# Redesigning an Antibody Against the Antitoxin HipB, One Mutant at a Time

The antibody in this post covers a strongly basic patch on Antitoxin HipB, a bacterial DNA-binding protein. Lysines and arginines crowd a helix and the turn after it, with small greasy residues between them and a few acidic residues at the edges. The binding effects described here, like the structures, are computed predictions; nothing has been measured in a laboratory.

Target, Antitoxin HipB: MTLENALAVTLKNRRIKCGLSQEDLARKCNIDRTYISMIECQKRNPTLNIIFKICKSLDIKTSDFILNIEKAMEDS

Starting design, heavy and light variable domains: VH: QVQLVQSGAEVKKPGSSVKVSCKASGYTFNDHWINWVRQAPGQGLEWMGRVQYLLRDIDYAEKFKKRVTITADKSTSTAYMELSSLRSEDTAVYYCARDADDDPYLEYWGQGTLVTVSS VL: EIVLTQSPDFQSVTPKEKVTITCSANSAINNLYWYQQKPDQSPKLWVHGVSNLASGVPSRFSGSGSGTDFTLTINSLEAEDAATYYCHHQGRLTRTFGGGTKVEIK

The two are predicted to dock like this:
Amino acid sequence: MTLENALAVTLKNRRIKCGLSQEDLARKCNIDRTYISMIECQKRNPTLNIIFKICKSLDIKTSDFILNIEKAMEDS
Amino acid sequence: QVQLVQSGAEVKKPGSSVKVSCKASGYTFNDHWINWVRQAPGQGLEWMGRVQYLLRDIDYAEKFKKRVTITADKSTSTAYMELSSLRSEDTAVYYCARDADDDPYLEYWGQGTLVTVSS
Amino acid sequence: EIVLTQSPDFQSVTPKEKVTITCSANSAINNLYWYQQKPDQSPKLWVHGVSNLASGVPSRFSGSGSGTDFTLTINSLEAEDAATYYCHHQGRLTRTFGGGTKVEIK
């Protein structure tokens, strides 16, 4: 799968695991809900700074989040 | 359209194991969690656990984690729940369910599988 | 772990009268969902985000509450509303259901 697809799937599934709606995550990160929705729909590529903010809110090390993205791309 | 189709009803003896299947269609199986929920006759719903194949992630409810094994098979788009050391109080309808995309509620449910444990 | 306690377990109510179902958590939670289940059917989402009705849910239903105390209300009971209602919390590590409240037409 593409990087955009792997990011979208990894983000969505980690957010769901944490019990957060897109709106809940957006509030926790201080990011627009539409921005979260666009990442999960493969319509926006976030900056590294945004990825770090999201990972902090999801209680996951950014390196582990990126590892999950890489694993998703390999198993496509 | 998203569809979850479960294996048929089973009758089991105490001490044995049961493995219930849940075949998914209408979406990309790898992209979503599959949850297992059971309901004893006349009683409430109990969440048992979930699996995400792509992330290699499995969560078990504390009550069940010593006896339940949840797995998934990408090639058949099928999730499995195996419950071992069955007791009469394990008699229940077992459901698989998938979360909605934007909110973590269980939107799509299988038809349920009745497992009866009797001596 | 979060434990959800529903009250009452059972309620028999005259048509057109008000039904009140409560769900209490053992510690504060930030999300609560309600499911409706009719006999021999899978549960259906009824309310999400404490107070938002799912698609197709009649406006006679409302959800409210915060912290540890939550309520599902039917302001004028219809025959089709006879069902069992479950509250549900999606936590970080666990998903829990309340014990359910069976509502019948008197």

Numbers run sequentially along each chain as shown, not by an antibody scheme.

On the target, the patch centres on K12, N13, R15, I16 and K17, then runs through C18, G19, L20 and S21 to Q22. V9, N68, A72 and D75 form one edge and D59 another. The heavy chain does most of the work. Its D57 and D59 pair with target K17, its D101 pairs with target K12, and its P104 nestles against I16, G19, L20 and S21. The light chain contributes mainly Q90 and R92, near I16, C18 and D59.

## Heavy Q52N

Heavy Q52 lies in CDR-H2 and rests against target N13. The mutation keeps the amide but shortens the side chain by one carbon. Would the Q52N mutant be a stronger or a weaker candidate for binding HipB than the starting design?

Result: Stronger, by prediction. N52 still touches N13 and now hydrogen-bonds to it as well. The shorter amide probably suits this polar neighbour better, although light R92 loses its salt bridge with target D59 in the same model. Q52N is carried forward as the new baseline.

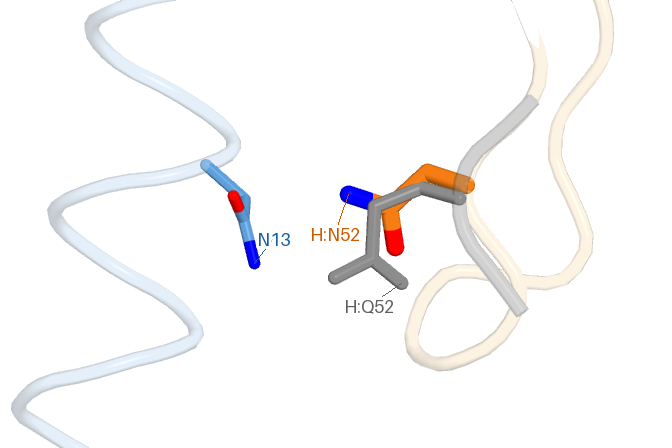
Heavy Q52N in close-up, with the old side chain gray, the new one orange and target residue N13 blue. In every panel, a dashed line is a polar contact in that particular model; only those that persist from model to model count as bonds in the text.

## Heavy H32W + heavy P104I

Heavy H32, in CDR-H1, hydrogen-bonds to target K12. Heavy P104, in CDR-H3, fits against I16, G19, L20 and S21. One mutation brings in a large aromatic ring, the other a branched aliphatic chain. Does the double mutant show enhanced affinity over the baseline?

Result: No, the predicted affinity is greatly diminished. W32 finds no lasting contact on the target, and I104 keeps only G19 and L20. Losing the polar link to K12 and part of the CDR-H3 contact may both matter, but the pair can't be separated here. The baseline stays.

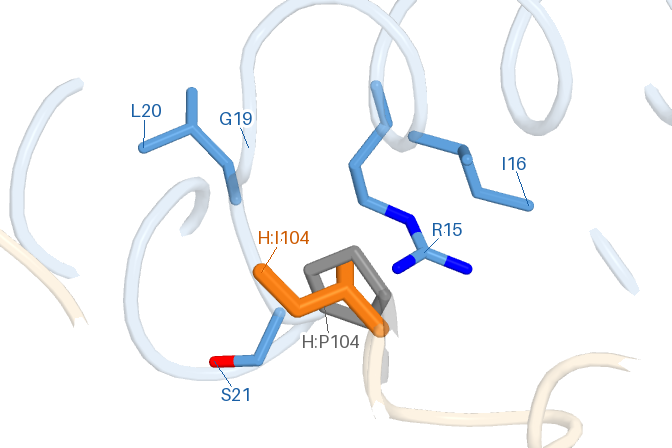
Heavy P104I beside target residues R15, I16, G19, L20 and S21.

## Heavy D31N + light R92L

Heavy D31 touches target V9, and its backbone hydrogen-bonds to N13. Light R92, in CDR-L3, lies against C18, and its side chain hydrogen-bonds to the backbone of L58 and D59. Both mutations remove a charge. How do they alter the interaction between antibody and target?

Result: The interaction is predicted to be diminished. N31 keeps both of D31's contacts. L92 touches K17, C18 and D59 but gives up the hydrogen bonds, as a purely greasy side chain must. That may be part of the cost, though the two mutations arrive together. The baseline is unchanged.

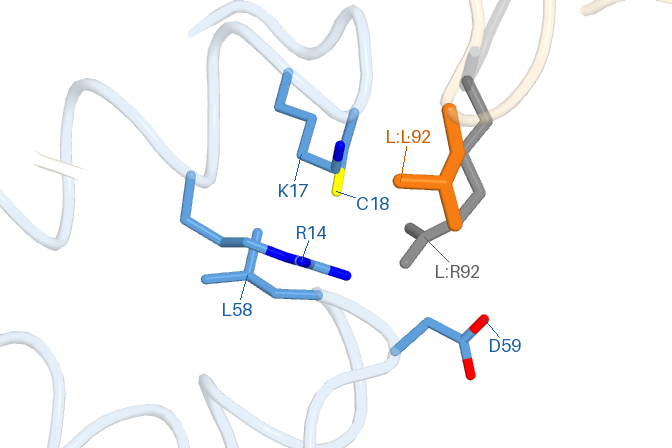
Light R92L beside target residues R14, K17, C18, L58 and D59.

## Heavy D99S + light L93F

Heavy D99, at the start of CDR-H3, sits against target I16. Light L93 has no lasting contact with the target. Would a mutant with serine and phenylalanine at these positions be a stronger or a weaker candidate?

Result: Weaker, the model suggests. S99 still rests on I16, and F93 remains out of contact. The losses appear elsewhere: heavy W33 no longer touches N13, and heavy D101 no longer lies against K12. Nothing at the mutated positions clearly explains the drop, so the baseline holds.

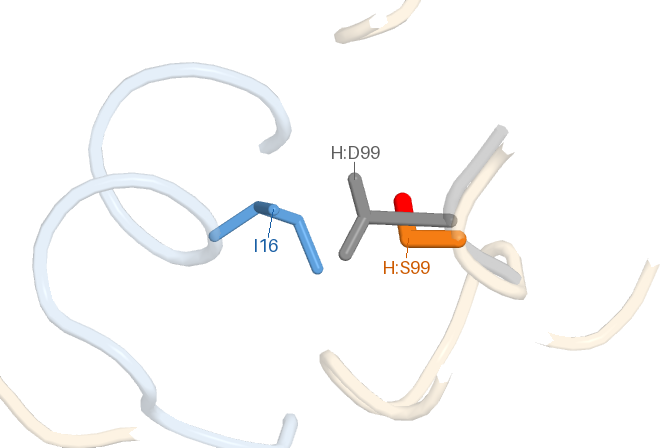
Heavy D99S beside target residue I16.

## Heavy D99P + light G91T

The same heavy D99, still against target I16, now becomes proline. Light G91, in CDR-L3, only grazes K17, C18 and G19, and becomes threonine. Does this mutant show enhanced affinity over the baseline?

Result: Yes, enhanced, according to the prediction. P99 stays on I16, and T91 grazes the same three residues as before. Light R92 gains a backbone-to-backbone hydrogen bond with C18, while light Q90 loses its contacts with I16 and G19. An uncharged, greasy proline plausibly suits isoleucine better than aspartate does, but the share owed to each mutation is unknown. Both join the baseline.

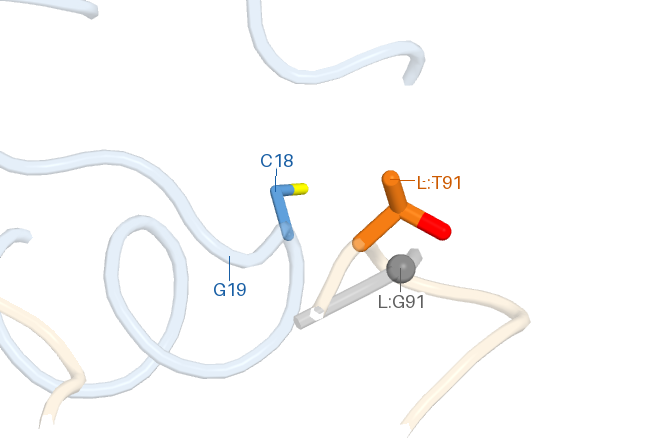
Light G91T beside target residues C18 and G19.

## Light N31D + light R92L

Light N31, in CDR-L1, comes only marginally near target D24. Light R92 now touches C18 and bonds to it backbone to backbone. How does replacing them with aspartate and leucine alter the interaction?

Result: It is predicted to leave the interaction essentially unaltered. D31 places a negative charge near D24, which should be unfavourable, while L92 keeps the backbone bond and reaches K17, C18 and D59. Gains and losses scattered across the heavy chain accompany them, and the net effect is flat. The baseline stays.

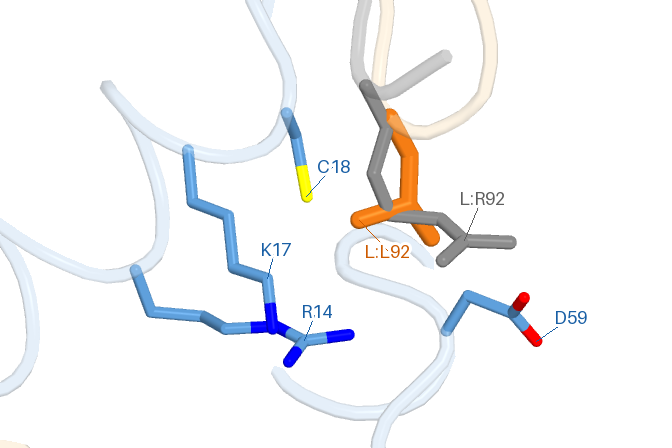
Light R92L beside target residues R14, K17, C18 and D59, on the updated baseline.

## Heavy H32P + heavy D59N

Heavy H32 still hydrogen-bonds to target K12, and heavy D59 forms a salt bridge with K17. Would a mutant with proline and asparagine in their places be a stronger or a weaker candidate?

Result: Much weaker, in the computed ranking. P32 makes no lasting contact, N59 only brushes K17, and the antibody shifts on the target. Proline has no polar side chain to offer K12, and asparagine has no charge to pair with K17, so both changes could contribute. Neither is kept.

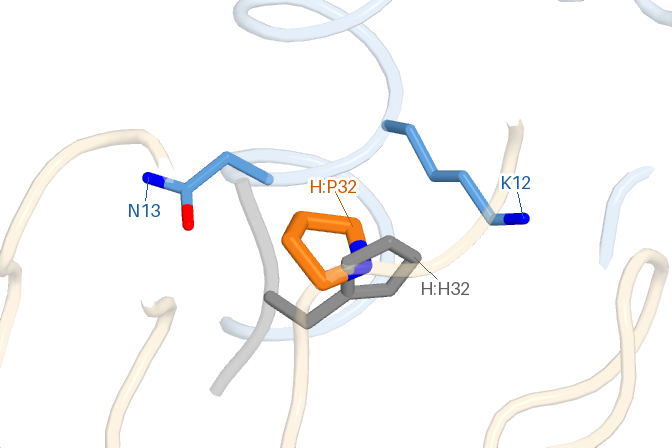
Heavy H32P beside target residues K12 and N13.

## Heavy E107A + light R92L

Heavy E107, late in CDR-H3, has no lasting contact with the target. Light R92 has the C18 contacts already described. Does swapping them for alanine and leucine give enhanced affinity?

Result: No, the predicted affinity is comparable. A107 stays out of contact, while L92 keeps the backbone bond to C18 and touches K17 too. Heavy D59 loses its salt bridge with K17 in this model, yet the ranking barely moves, and the contacts don't explain why. The baseline stays.

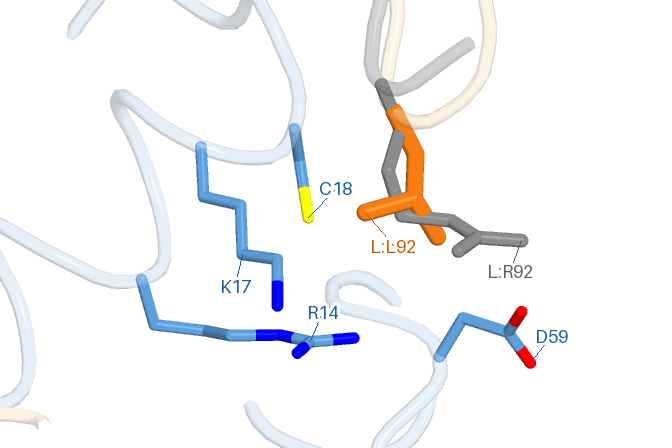
Light R92L, from the mutant that also carries heavy E107A, beside target residues R14, K17, C18 and D59.

## Heavy R50E + heavy P104V

Heavy R50, in CDR-H2, lies along target K17 and hydrogen-bonds to its backbone, despite the two positive charges. Heavy P104 covers I16, G19, L20 and S21. How do glutamate and valine here alter the interaction?

Result: The interaction is predicted to be greatly diminished. E50 makes no lasting contact, even though its charge is opposite to lysine's. V104 keeps I16, G19 and L20 but loses S21. The lost R50 contacts are the larger visible change, though the pairing leaves the blame shared. The baseline stands.

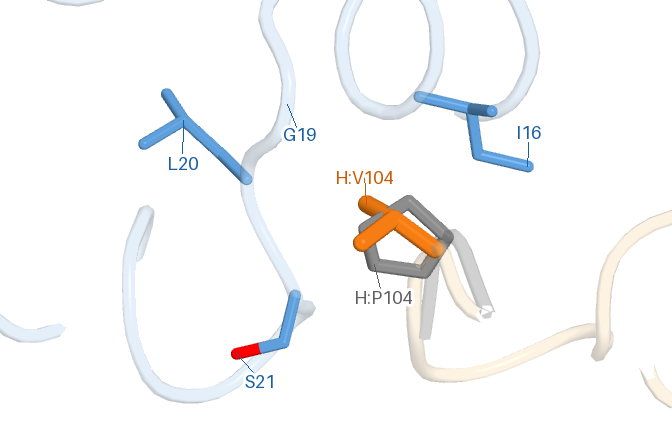
Heavy P104V beside target residues I16, G19, L20 and S21.

## Heavy D31N

Heavy D31 touches target V9, and its backbone hydrogen-bonds to N13. This time the asparagine mutation is tested alone. Would the mutant be a stronger or a weaker candidate?

Result: Neither; the two are predicted to be equivalent. N31 keeps the backbone bond to N13 but lets go of V9. Since the backbone supplies that bond, it can survive a change of side chain, which may be why the swap is tolerated. The baseline is unchanged.

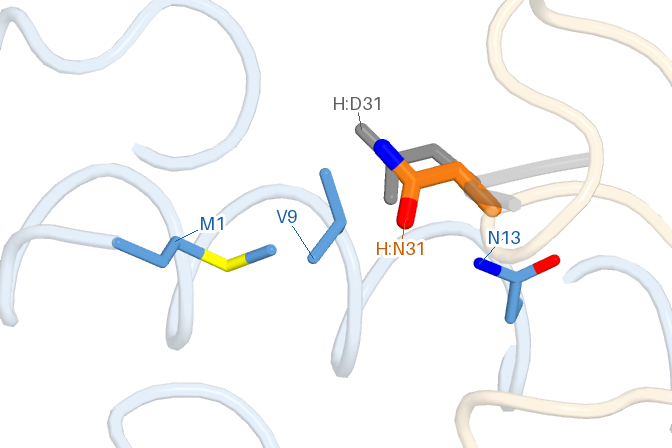
Heavy D31N beside target residues M1, V9 and N13.

## Heavy D59K + light T91L

Heavy D59 pairs with target K17, and light T91 grazes K17, C18 and G19. Does a mutant with lysine and leucine in these places show enhanced affinity?

Result: No, it is strongly diminished in the prediction. K59 has no lasting contact, L91 only skims K17, and heavy R50 loses its hold on K17 as well. Setting a lysine where an aspartate faced a lysine swaps attraction for repulsion, a likely reason, though T91L may add to the loss. Neither mutation is kept.

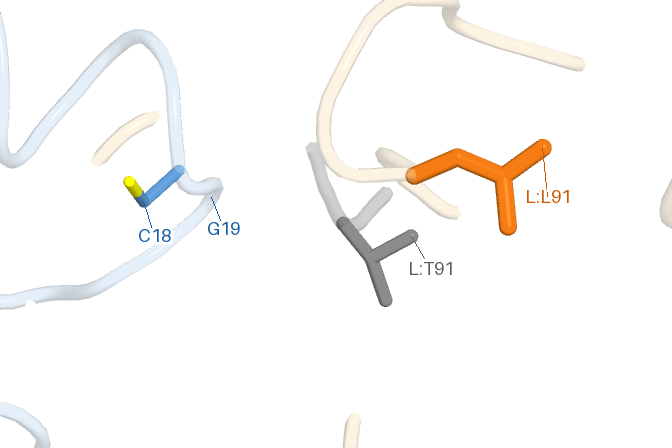
Light T91L beside target residues C18 and G19.

## Light L93Y

Light L93 makes no lasting contact with the target. How does a tyrosine there alter the interaction?

Result: It is predicted to leave the interaction unaltered. Y93 doesn't reach the target either, which fits the flat outcome. The baseline remains.

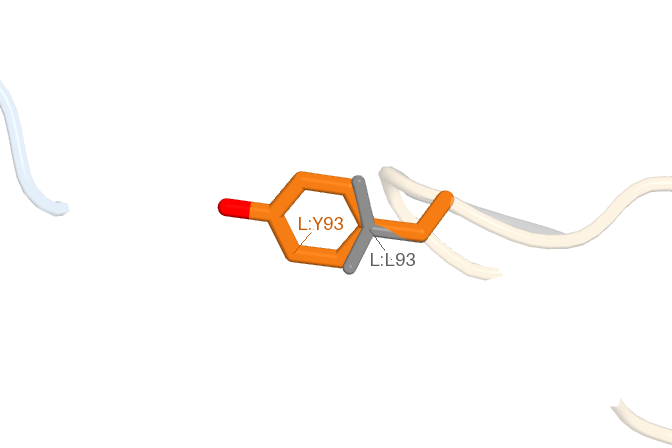
Light L93Y, with no target residue close enough to be drawn.

## Heavy D57N

Heavy D57, in CDR-H2, forms a salt bridge with target K17. Asparagine is nearly the same size but uncharged. Would this mutant be a stronger or a weaker candidate?

Result: Weaker, by prediction. N57 still hydrogen-bonds to K17, but the salt bridge is gone. As this is the only mutation, the lost charge is the likeliest reason. The baseline keeps D57.

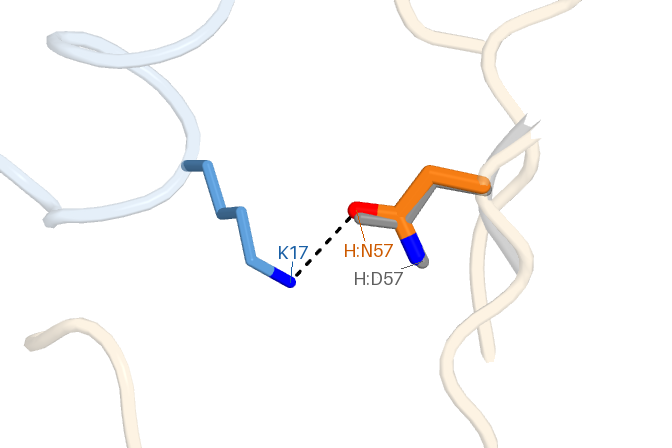
Heavy D57N beside target residue K17.

## Heavy D59E + heavy P99I

Heavy D59 pairs with target K17, and heavy P99 rests on I16. Glutamate keeps the negative charge with a longer side chain; isoleucine stays greasy but is shaped differently. Does the mutant show enhanced affinity?

Result: No, the predicted affinity falls sharply. The model settles on no reliable placement for this antibody, so there are no new contacts to read and no way to say which mutation does the harm. The baseline stays.

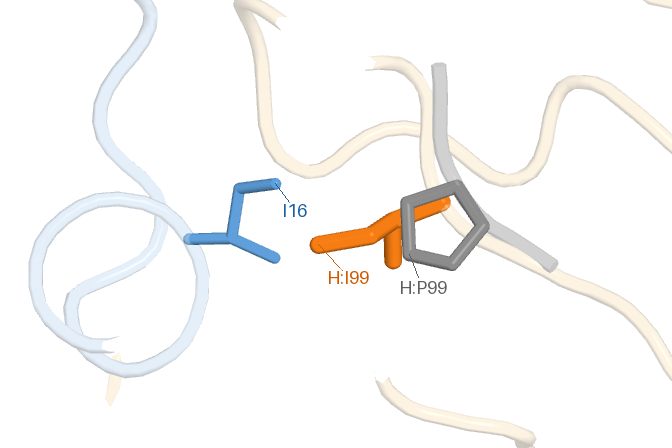
Heavy P99I laid onto the earlier design's pose, beside target residue I16.

## Heavy H32Y + heavy L106Y

Heavy H32 hydrogen-bonds to target K12, while heavy L106, in CDR-H3, has no lasting contact. Both become tyrosine. How does this alter the interaction?

Result: The interaction is predicted to be enhanced. Y32 keeps the hydrogen bond to K12 and also lies against it; Y106 stays off the target. A side chain both aromatic and polar plausibly suits lysine, though L106Y may contribute indirectly. Both mutations enter the baseline.

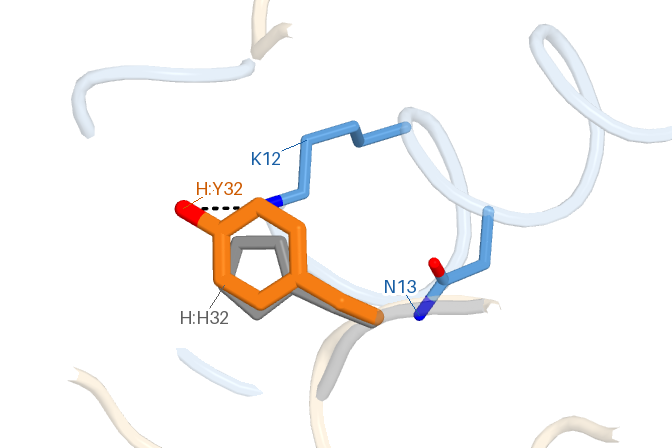
Heavy H32Y beside target residues K12 and N13.

## Heavy L55K + heavy D102H

Heavy L55, in CDR-H2, touches target N13 and N68. Heavy D102, in CDR-H3, touches Q22, bonds to it backbone to backbone, and forms a salt bridge with R33. Would lysine and histidine here make a stronger or a weaker candidate?

Result: Far weaker, the computation indicates. Again no dependable placement emerges, so the new contacts are unknown. Adding a positive charge and removing a negative one near a basic surface is a plausible problem, but the two effects can't be split. The baseline stands.

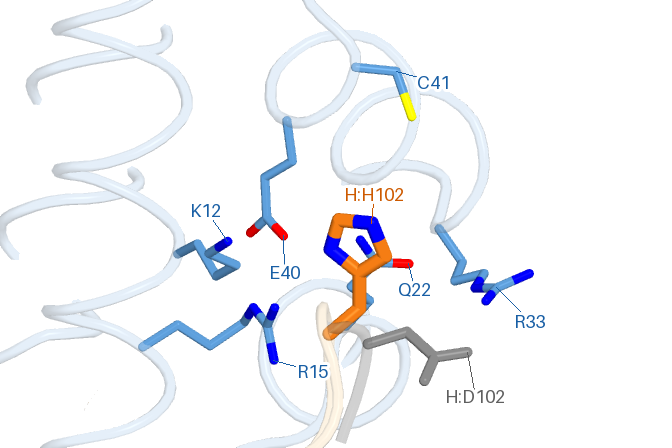
Heavy D102H laid onto the earlier design's pose, beside target residues K12, R15, Q22, R33, E40 and C41.

## The final design

The last baseline is the overall best, and is predicted to be far better than the start. It carries heavy Q52N, H32Y, D99P and L106Y, plus light G91T.

Final design, heavy and light variable domains: VH: QVQLVQSGAEVKKPGSSVKVSCKASGYTFNDYWINWVRQAPGQGLEWMGRVNYLLRDIDYAEKFKKRVTITADKSTSTAYMELSSLRSEDTAVYYCARPADDDPYYEYWGQGTLVTVSS VL: EIVLTQSPDFQSVTPKEKVTITCSANSAINNLYWYQQKPDQSPKLWVHGVSNLASGVPSRFSGSGSGTDFTLTINSLEAEDAATYYCHHQTRLTRTFGGGTKVEIK

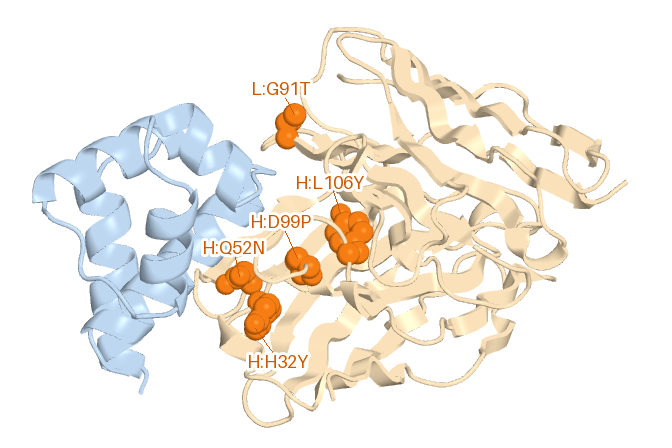
The whole final complex, target pale blue and binder pale orange, with the side chains that differ from the start as orange spheres.

## What this target wants from a binder

The predictions favor acidic heavy-chain residues facing the basic patch. At 57, aspartate beats asparagine in a clean single test. At 59, asparagine, lysine and even glutamate all appear in much weaker mutants, so aspartate looks safest, though each had a partner mutation. Heavy D101 and D102, which pair with target K12 and R33, fit the same pattern.

Heavy 32 seems to want a polar group that can reach K12, ideally on an aromatic ring: tyrosine appears in a better mutant, tryptophan and proline in much weaker ones. Heavy 52 favors a short amide beside N13. Against I16 and the turn after it, proline looks best at heavy 99 and 104, while isoleucine or valine there coincides with large losses. Heavy R50 is best left holding the backbone of K17, and L55 left greasy, though both were tested only in pairs.

The light chain is more forgiving. Position 93 takes tyrosine without effect, and leucine at 92 appears in two neutral mutants and one weaker one. The main things to avoid are removing negative charge opposite K17 and adding positive charge near the patch.